# A computed antibody interface on a VOC family protein from Flavobacteriia

## The acidic loop and its surroundings

The most distinctive feature of this site is a glutamate held between an isoleucine and a phenylalanine in a short surface loop. Its charge invites a basic partner, while its neighbours offer grease. The target is a VOC family protein from Flavobacteriia, and the sequence shown may be only one domain of it.

Target: MAHLPAWIEIPVTDLDRAENFYSSIMGIEFRRINLGNGLILSLFPTKPNEVGGALACLPSHYHPGETGPLVYLNTESVEACINLVEDAGGVVIVPLTQISEERGYMAVFRDSEGNRVGIMGSM

The binder is an antibody Fv. The prefixes H: and L: mark its heavy and light chains, each numbered sequentially along the sequence shown; residues without a prefix belong to the target.

Starting antibody: VH: DVQLKQSGSSLVQPSQSLSVTCTVSGFSHSVRIVHWVRQSPGKGLEWLGVIRANGKTKYNAAFISRLSITKDNSKSQVFFKMNSLQARDTAIYYCARRGPGLGPGFAMAYWGQGTSVTVSS VL: DIQVTQTPSSLSASLGGKVTITCKTSQDVYKLLAWYQHKPGKGPRLLIHYSSRLAPGIPSRFSGSGSGRDYSFSISNLEPEDIATYYCLQLFKVSTFGGGTKLEIK

Every structure and every binding outcome described here was computed; none was measured.

The glutamate is Glu29. In the starting model it met H:Arg97 in a salt bridge and H:Ile33 in CDR-H1. CDR-H3 covered the adjoining Ile25 and Met26, and the light chain lay along a helix bearing Glu79, Ala80 and Asn83. Below, "the parent sequence" means the best design so far, and each variant was built from it.

## Light-chain Tyr30 and the helix at Asn83

The first variant combined H:Asn54 to Lys, H:Phe106 to Asp and L:Tyr30 to Gln. It underperformed the parent sequence in silico. In the parent, H:Asn54 hydrogen-bonded to the backbone of Asp16, H:Phe106 packed against Glu76, and L:Tyr30 lay on Glu79, Ala80 and Asn83 with a hydrogen bond to Asn83. The model placed none of the new side chains reliably. One plausible contributor was the aspartate, which brought negative charge towards Glu76.

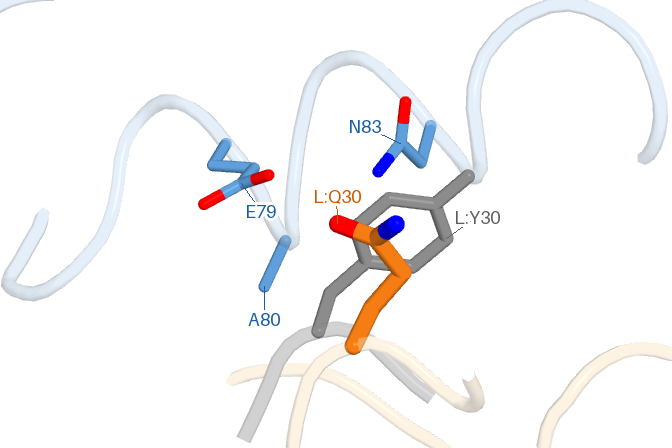
L:Tyr30 to Gln beside Glu79, Ala80 and Asn83, with the old side chain in gray, the new one in orange and the target's residues in blue. Dashes in these pictures mark polar contacts in a single prediction; the discussion ignores those that don't recur across predictions.

The next variant carried H:Ser30 to Lys, H:Gly101 to Phe and H:Gly103 to Phe. It too was expected to hurt. H:Ser30 had only grazed Glu29 and H:Gly101 had only grazed Gly27, whereas H:Gly103 shared a backbone hydrogen bond with Met26. No dependable pose emerged for the replacements. Two bulky rings in place of glycines may have disturbed the loop, though the lysine was not tested separately.

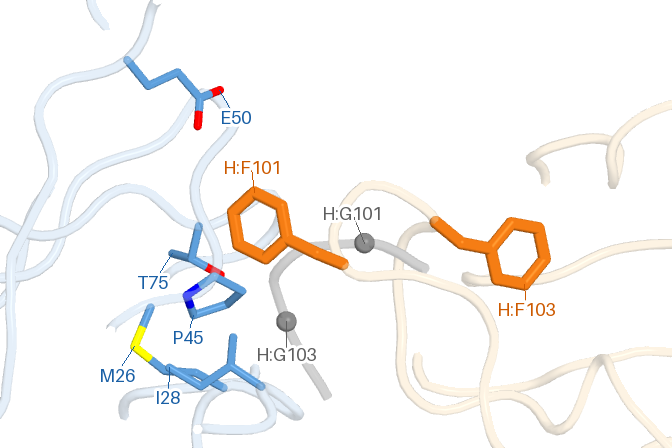
H:Gly103 to Phe and H:Gly101 to Phe near Met26, Ile28 and Pro45.

H:Arg32 to Tyr, H:Gly103 to Asp and L:Tyr30 to Gln were then tried together, and the variant underperformed in silico. H:Arg32 had made slight contact with Glu29; the other two positions held the Met26 and Asn83 hydrogen bonds already described. The new contacts could not be resolved. Tyrosine gave up a positive charge near an acidic residue, a possible but unisolated reason for the loss.

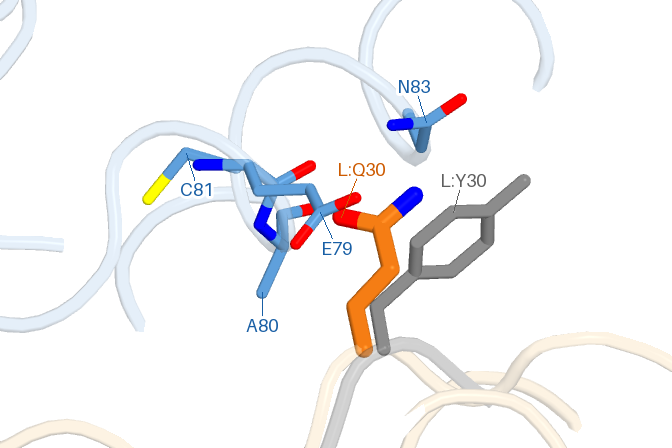
L:Tyr30 to Gln near Glu79, Ala80 and Asn83.

A pair followed: H:Gly103 to Leu with L:Tyr30 to Glu. Again the parent sequence ranked ahead. The leucine replaced the glycine paired with Met26, and the glutamate replaced the tyrosine resting on Glu79, Ala80 and Asn83. Neither new residue was modelled with confidence. Repulsion between the added glutamate and Glu79 probably contributed.

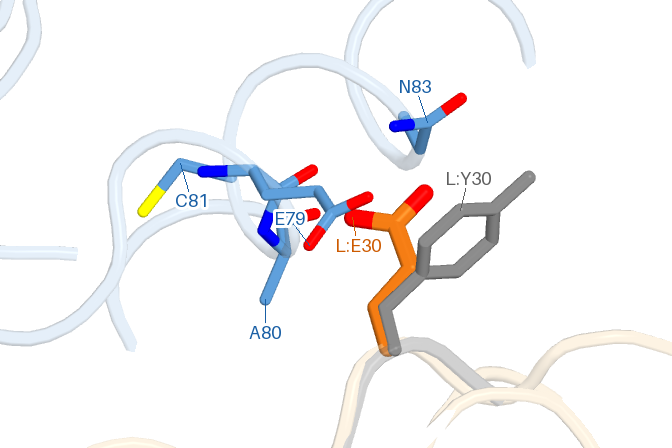
L:Tyr30 to Glu near Glu79, Ala80 and Asn83.

## CDR-H3 Pro104 and the hydrophobic patch

This variant joined H:Pro104 to Asp with L:Leu32 to Phe, and it was expected to hurt. H:Pro104 had packed on Ile25, Met26 and Leu84, while L:Leu32 had packed on Ala80. The replacements had no trustworthy placement. A charged aspartate was likely a poor match for the three nonpolar residues; the effect of the larger phenylalanine remained unclear.

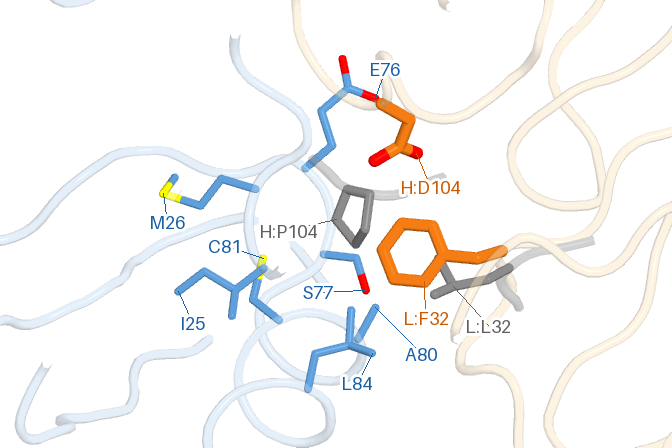
H:Pro104 to Asp and L:Leu32 to Phe near Ile25, Met26, Ala80 and Leu84.

H:Asn54 to Tyr, H:Arg97 to Tyr and L:Tyr30 to His made up the next variant, which underperformed in silico. The parent contacts at stake were the hydrogen bond from H:Asn54 to the Asp16 backbone, the salt bridge between H:Arg97 and Glu29, and the packing and hydrogen bond of L:Tyr30 at Asn83. The model gave no reliable replacement contacts. Tyrosine could not restore the charge pairing with Glu29, which may explain part of the decline.

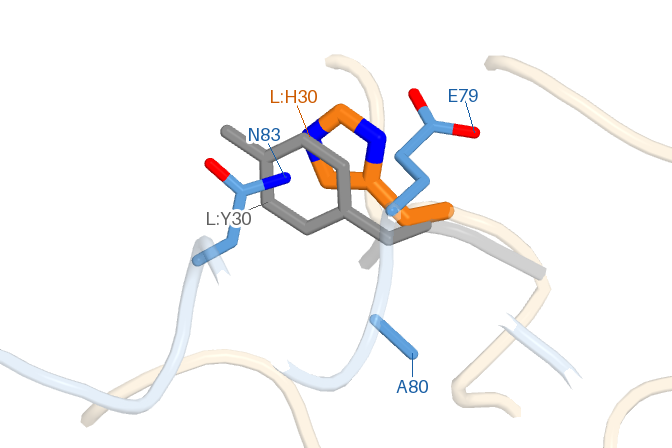
L:Tyr30 to His near Glu79, Ala80 and Asn83.

## CDR-H2 beside Asp16 and Asn20

H:Asn54 to Gly and H:Lys56 to Thr were introduced together. This variant outperformed the parent sequence in silico, so both replacements were carried forward. H:Gly54 kept only slight contact with Asp16, losing the asparagine's hydrogen bond, and H:Thr56 touched Asn20 as lightly as the lysine had. Elsewhere, H:Lys58 gained a salt bridge with Asp87, while L:Lys93 lost its own salt bridge there and H:Pro104 no longer packed on Met26. The direct contacts do not explain the gain; the rearranged charge pairing may have helped.

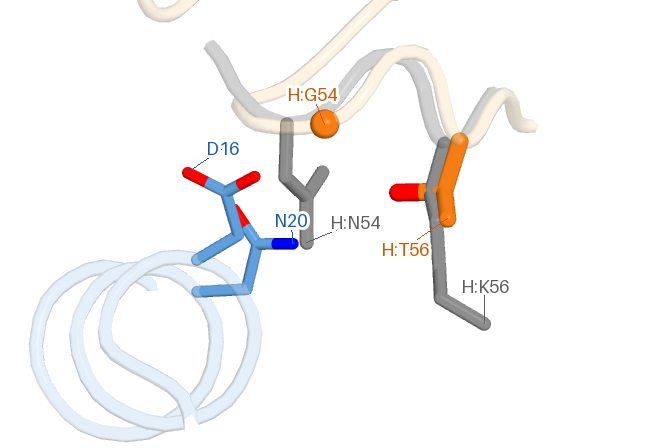
H:Asn54 to Gly and H:Lys56 to Thr near Asp16 and Asn20.

## CDR-H1 Ile33 and the light-chain rim

On this new parent came H:Ile33 to Ser with L:Arg53 to Lys. The pair was expected to hurt badly. H:Ile33 had packed on Glu29, and L:Arg53 had formed a salt bridge with Glu76. Neither substitute settled into a credible pose. Serine offered less nonpolar surface than isoleucine, a likely cost, whereas lysine at least preserved the positive charge.

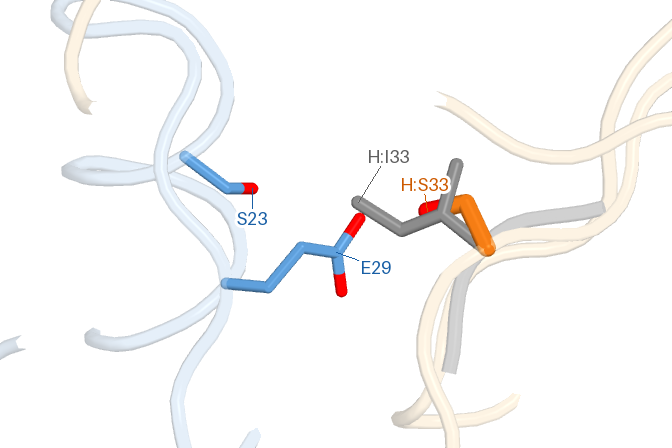
H:Ile33 to Ser near Ser23 and Glu29.

L:Tyr30 to Asn was next paired with L:Tyr50 to Pro, and the variant fell far below the parent sequence in silico. L:Tyr30 still held its packing and hydrogen bond at the Asn83 helix, and L:Tyr50 packed on Ser77 and Met123. The model offered no firm contacts for either newcomer. Both changes removed an aromatic ring from the interface, which probably reduced packing.

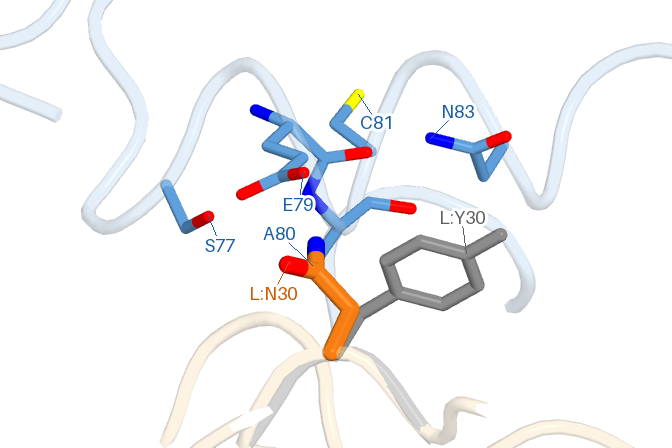
L:Tyr30 to Asn near Ser77, Glu79, Ala80 and Asn83.

## Aromatic contacts on both chains

H:Gly54 to Ala, H:Phe106 to Tyr and L:Tyr30 to Phe formed a milder-looking set. Even so, the variant was expected to hurt by a large margin. H:Gly54 had just brushed Asp16, H:Phe106 now packed on Met26, Gly27 and Leu84, and L:Tyr30 retained its Asn83 hydrogen bond. The replacement poses were uncertain. Tyrosine added a polar group at a largely nonpolar contact, while phenylalanine removed one beside Asn83; either may have mattered.

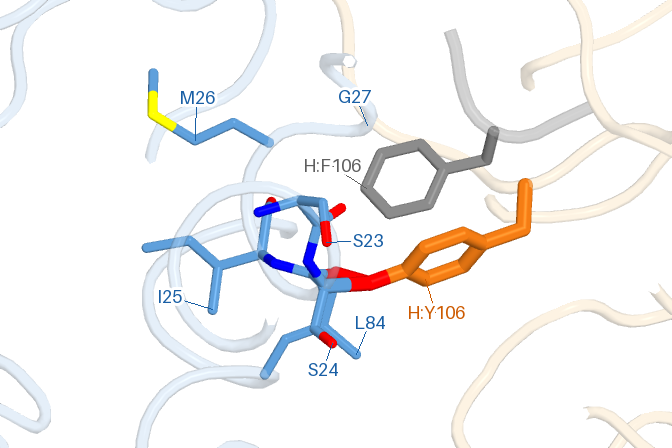
H:Phe106 to Tyr near Met26, Gly27 and Leu84.

L:Tyr30 to Phe returned alongside L:Lys93 to Arg, and the result was again far worse in silico. L:Lys93 had packed on Asp87, and L:Tyr30 was unchanged in its role. No new contact could be assigned. Because arginine kept the positive charge, the tyrosine's missing hydroxyl was a reasonable suspect, but the pair was never separated.

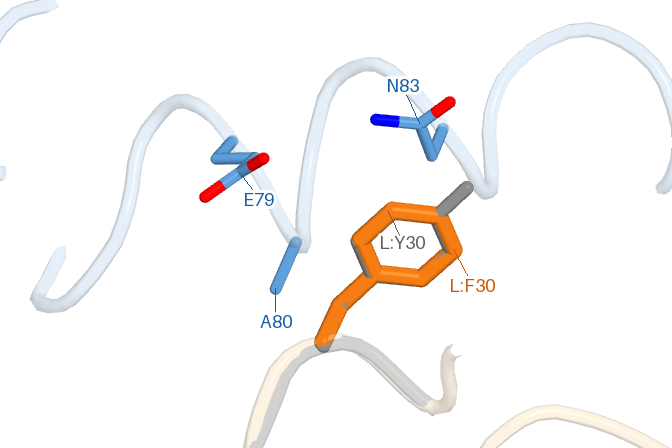
L:Tyr30 to Phe near Glu79, Ala80 and Asn83.

With H:Leu102 to Tyr and L:Tyr30 to Trp, the variant greatly underperformed the parent sequence in silico. H:Leu102 had no steady target contact to lose, unlike L:Tyr30. Neither replacement was placed convincingly. Tryptophan kept aromaticity but was larger than tyrosine, so poor accommodation was possible.

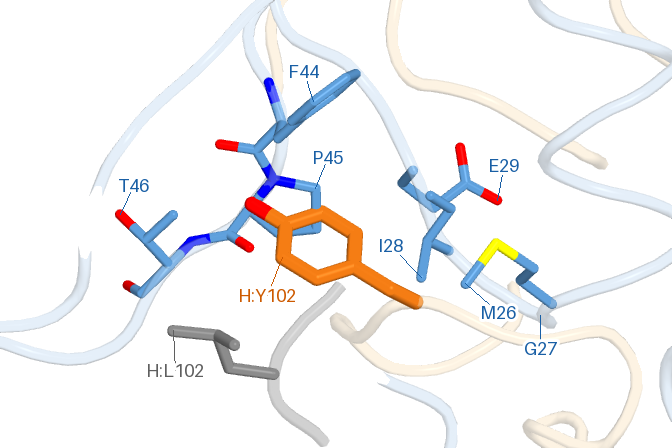
H:Leu102 to Tyr near Ile28, Glu29 and Pro45.

H:Arg32 to Tyr, H:Gly99 to Lys and H:Phe106 to Tyr were combined while L:Tyr30 stayed intact. This variant was also expected to hurt severely. H:Arg32 had formed a salt bridge with Glu19, despite lying near the target's like-charged Arg32; H:Gly99 had made no steady contact, and H:Phe106 had packed on Met26, Gly27 and Leu84. The altered residues lacked a reliable pose. Loss of the charge pairing with Glu19 may have contributed.

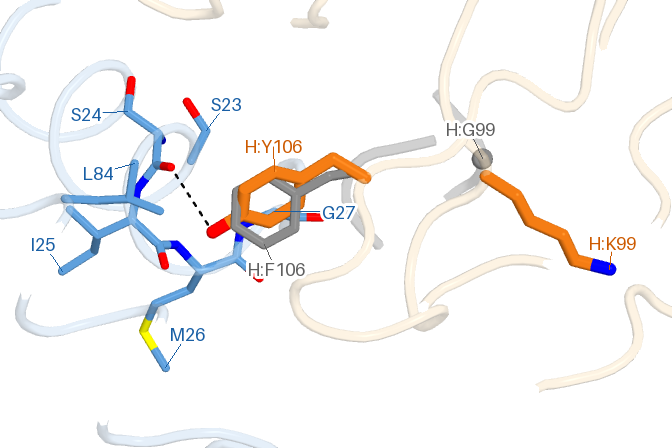
H:Phe106 to Tyr and H:Gly99 to Lys near Met26, Gly27 and Leu84.

## The CDR-H3 tip near Pro45

H:Gly101 to Glu and H:Leu102 to Val were tested together. The variant outperformed the parent sequence in silico, and both replacements were kept. H:Gly101 had brushed Ile28, but H:Glu101 held no steady contact; H:Val102 grazed Pro45, where leucine had made no lasting contact. Further away, H:Arg52 came to pack on Asn20, and H:Gly105 gained a backbone hydrogen bond with Gly27. The edited side chains themselves do not account for the improvement.

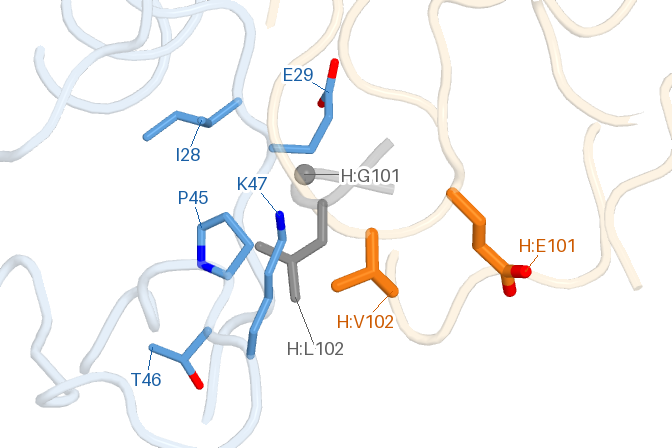
H:Leu102 to Val and H:Gly101 to Glu near Ile28, Glu29 and Pro45.

## CDR-H2 across Asn20, Ser23 and Ser24

The next variant brought in H:Arg52 to Trp, H:Thr56 to Lys and H:Gly103 to Met. It outperformed the parent sequence in silico by a wide margin, and all three were retained. H:Arg52 had packed on Asn20 alone; H:Trp52 also reached Ser23 and Ser24. H:Lys56, the residue originally present, packed on Asn20 and hydrogen-bonded to it through its backbone, where threonine had barely made contact. H:Met103 had no steady contact. H:Ser30 and H:Val31 gained hydrogen bonds at the target's Arg32 and Phe30, although some H:Arg98 and H:Gly105 contacts were lost. The broad tryptophan surface likely helped, but its share was not isolated.

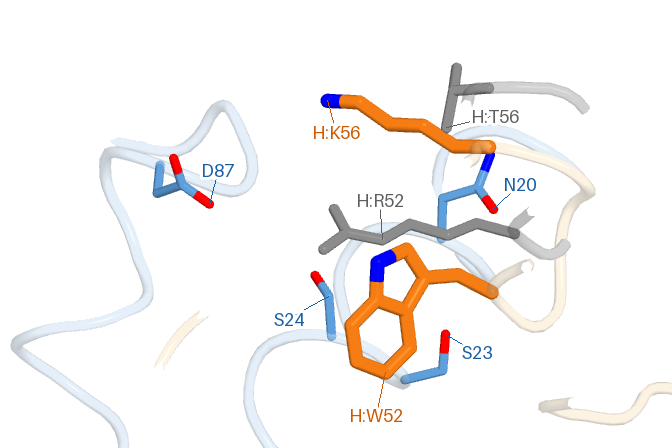
H:Arg52 to Trp and H:Thr56 to Lys near Asn20, Ser23 and Ser24.

## The complete interface

This last variant was the best overall, predicted to rank far above the starting antibody. It differed from the start by H:Trp52, H:Gly54, H:Glu101, H:Val102 and H:Met103.

Final antibody: VH: DVQLKQSGSSLVQPSQSLSVTCTVSGFSHSVRIVHWVRQSPGKGLEWLGVIWAGGKTKYNAAFISRLSITKDNSKSQVFFKMNSLQARDTAIYYCARRGPEVMPGFAMAYWGQGTSVTVSS VL: DIQVTQTPSSLSASLGGKVTITCKTSQDVYKLLAWYQHKPGKGPRLLIHYSSRLAPGIPSRFSGSGSGRDYSFSISNLEPEDIATYYCLQLFKVSTFGGGTKLEIK

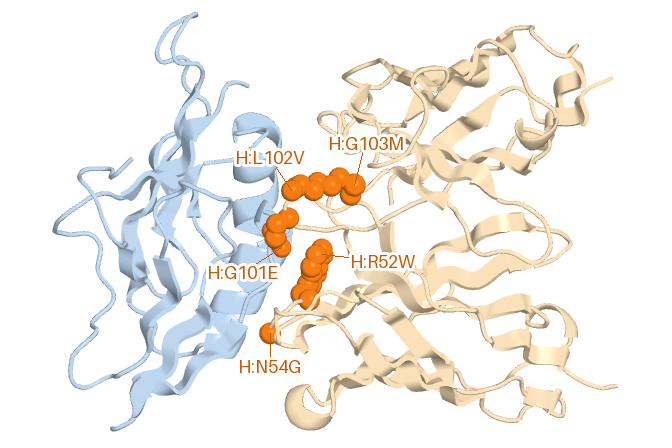
The whole final complex, with the target in pale blue, the binder in pale orange and the side chains that differ from the start as orange spheres.

## What this target wants from a binder

The predictions favored basic side chains facing the target's acids: H:Arg97 at Glu29, H:Lys58 at Asp87 and L:Arg53 at Glu76. They also favored nonpolar surface from H:Ile33 and H:Phe106 around the Glu29 loop, and a broad aromatic at H:52 over Asn20, Ser23 and Ser24. Glycine was the best residue tried at H:54.

L:Tyr30 deserved the most caution. Glutamine, glutamate, histidine, asparagine, phenylalanine and tryptophan all appeared in losing variants, though always with other changes. Its ring and hydroxyl together seemed to suit the helix, but the final model retained the packing without a clear hydrogen bond to Asn83.

Some lessons depended on context. At H:103, phenylalanine, aspartate and leucine accompanied losses, yet methionine was accepted later. At H:56, threonine and lysine each appeared in an improved variant. The sensible course is to avoid adding acids beside Glu76 or Glu79, or charge against the Ile25, Met26 and Leu84 patch, and to test the grouped replacements singly before assigning credit.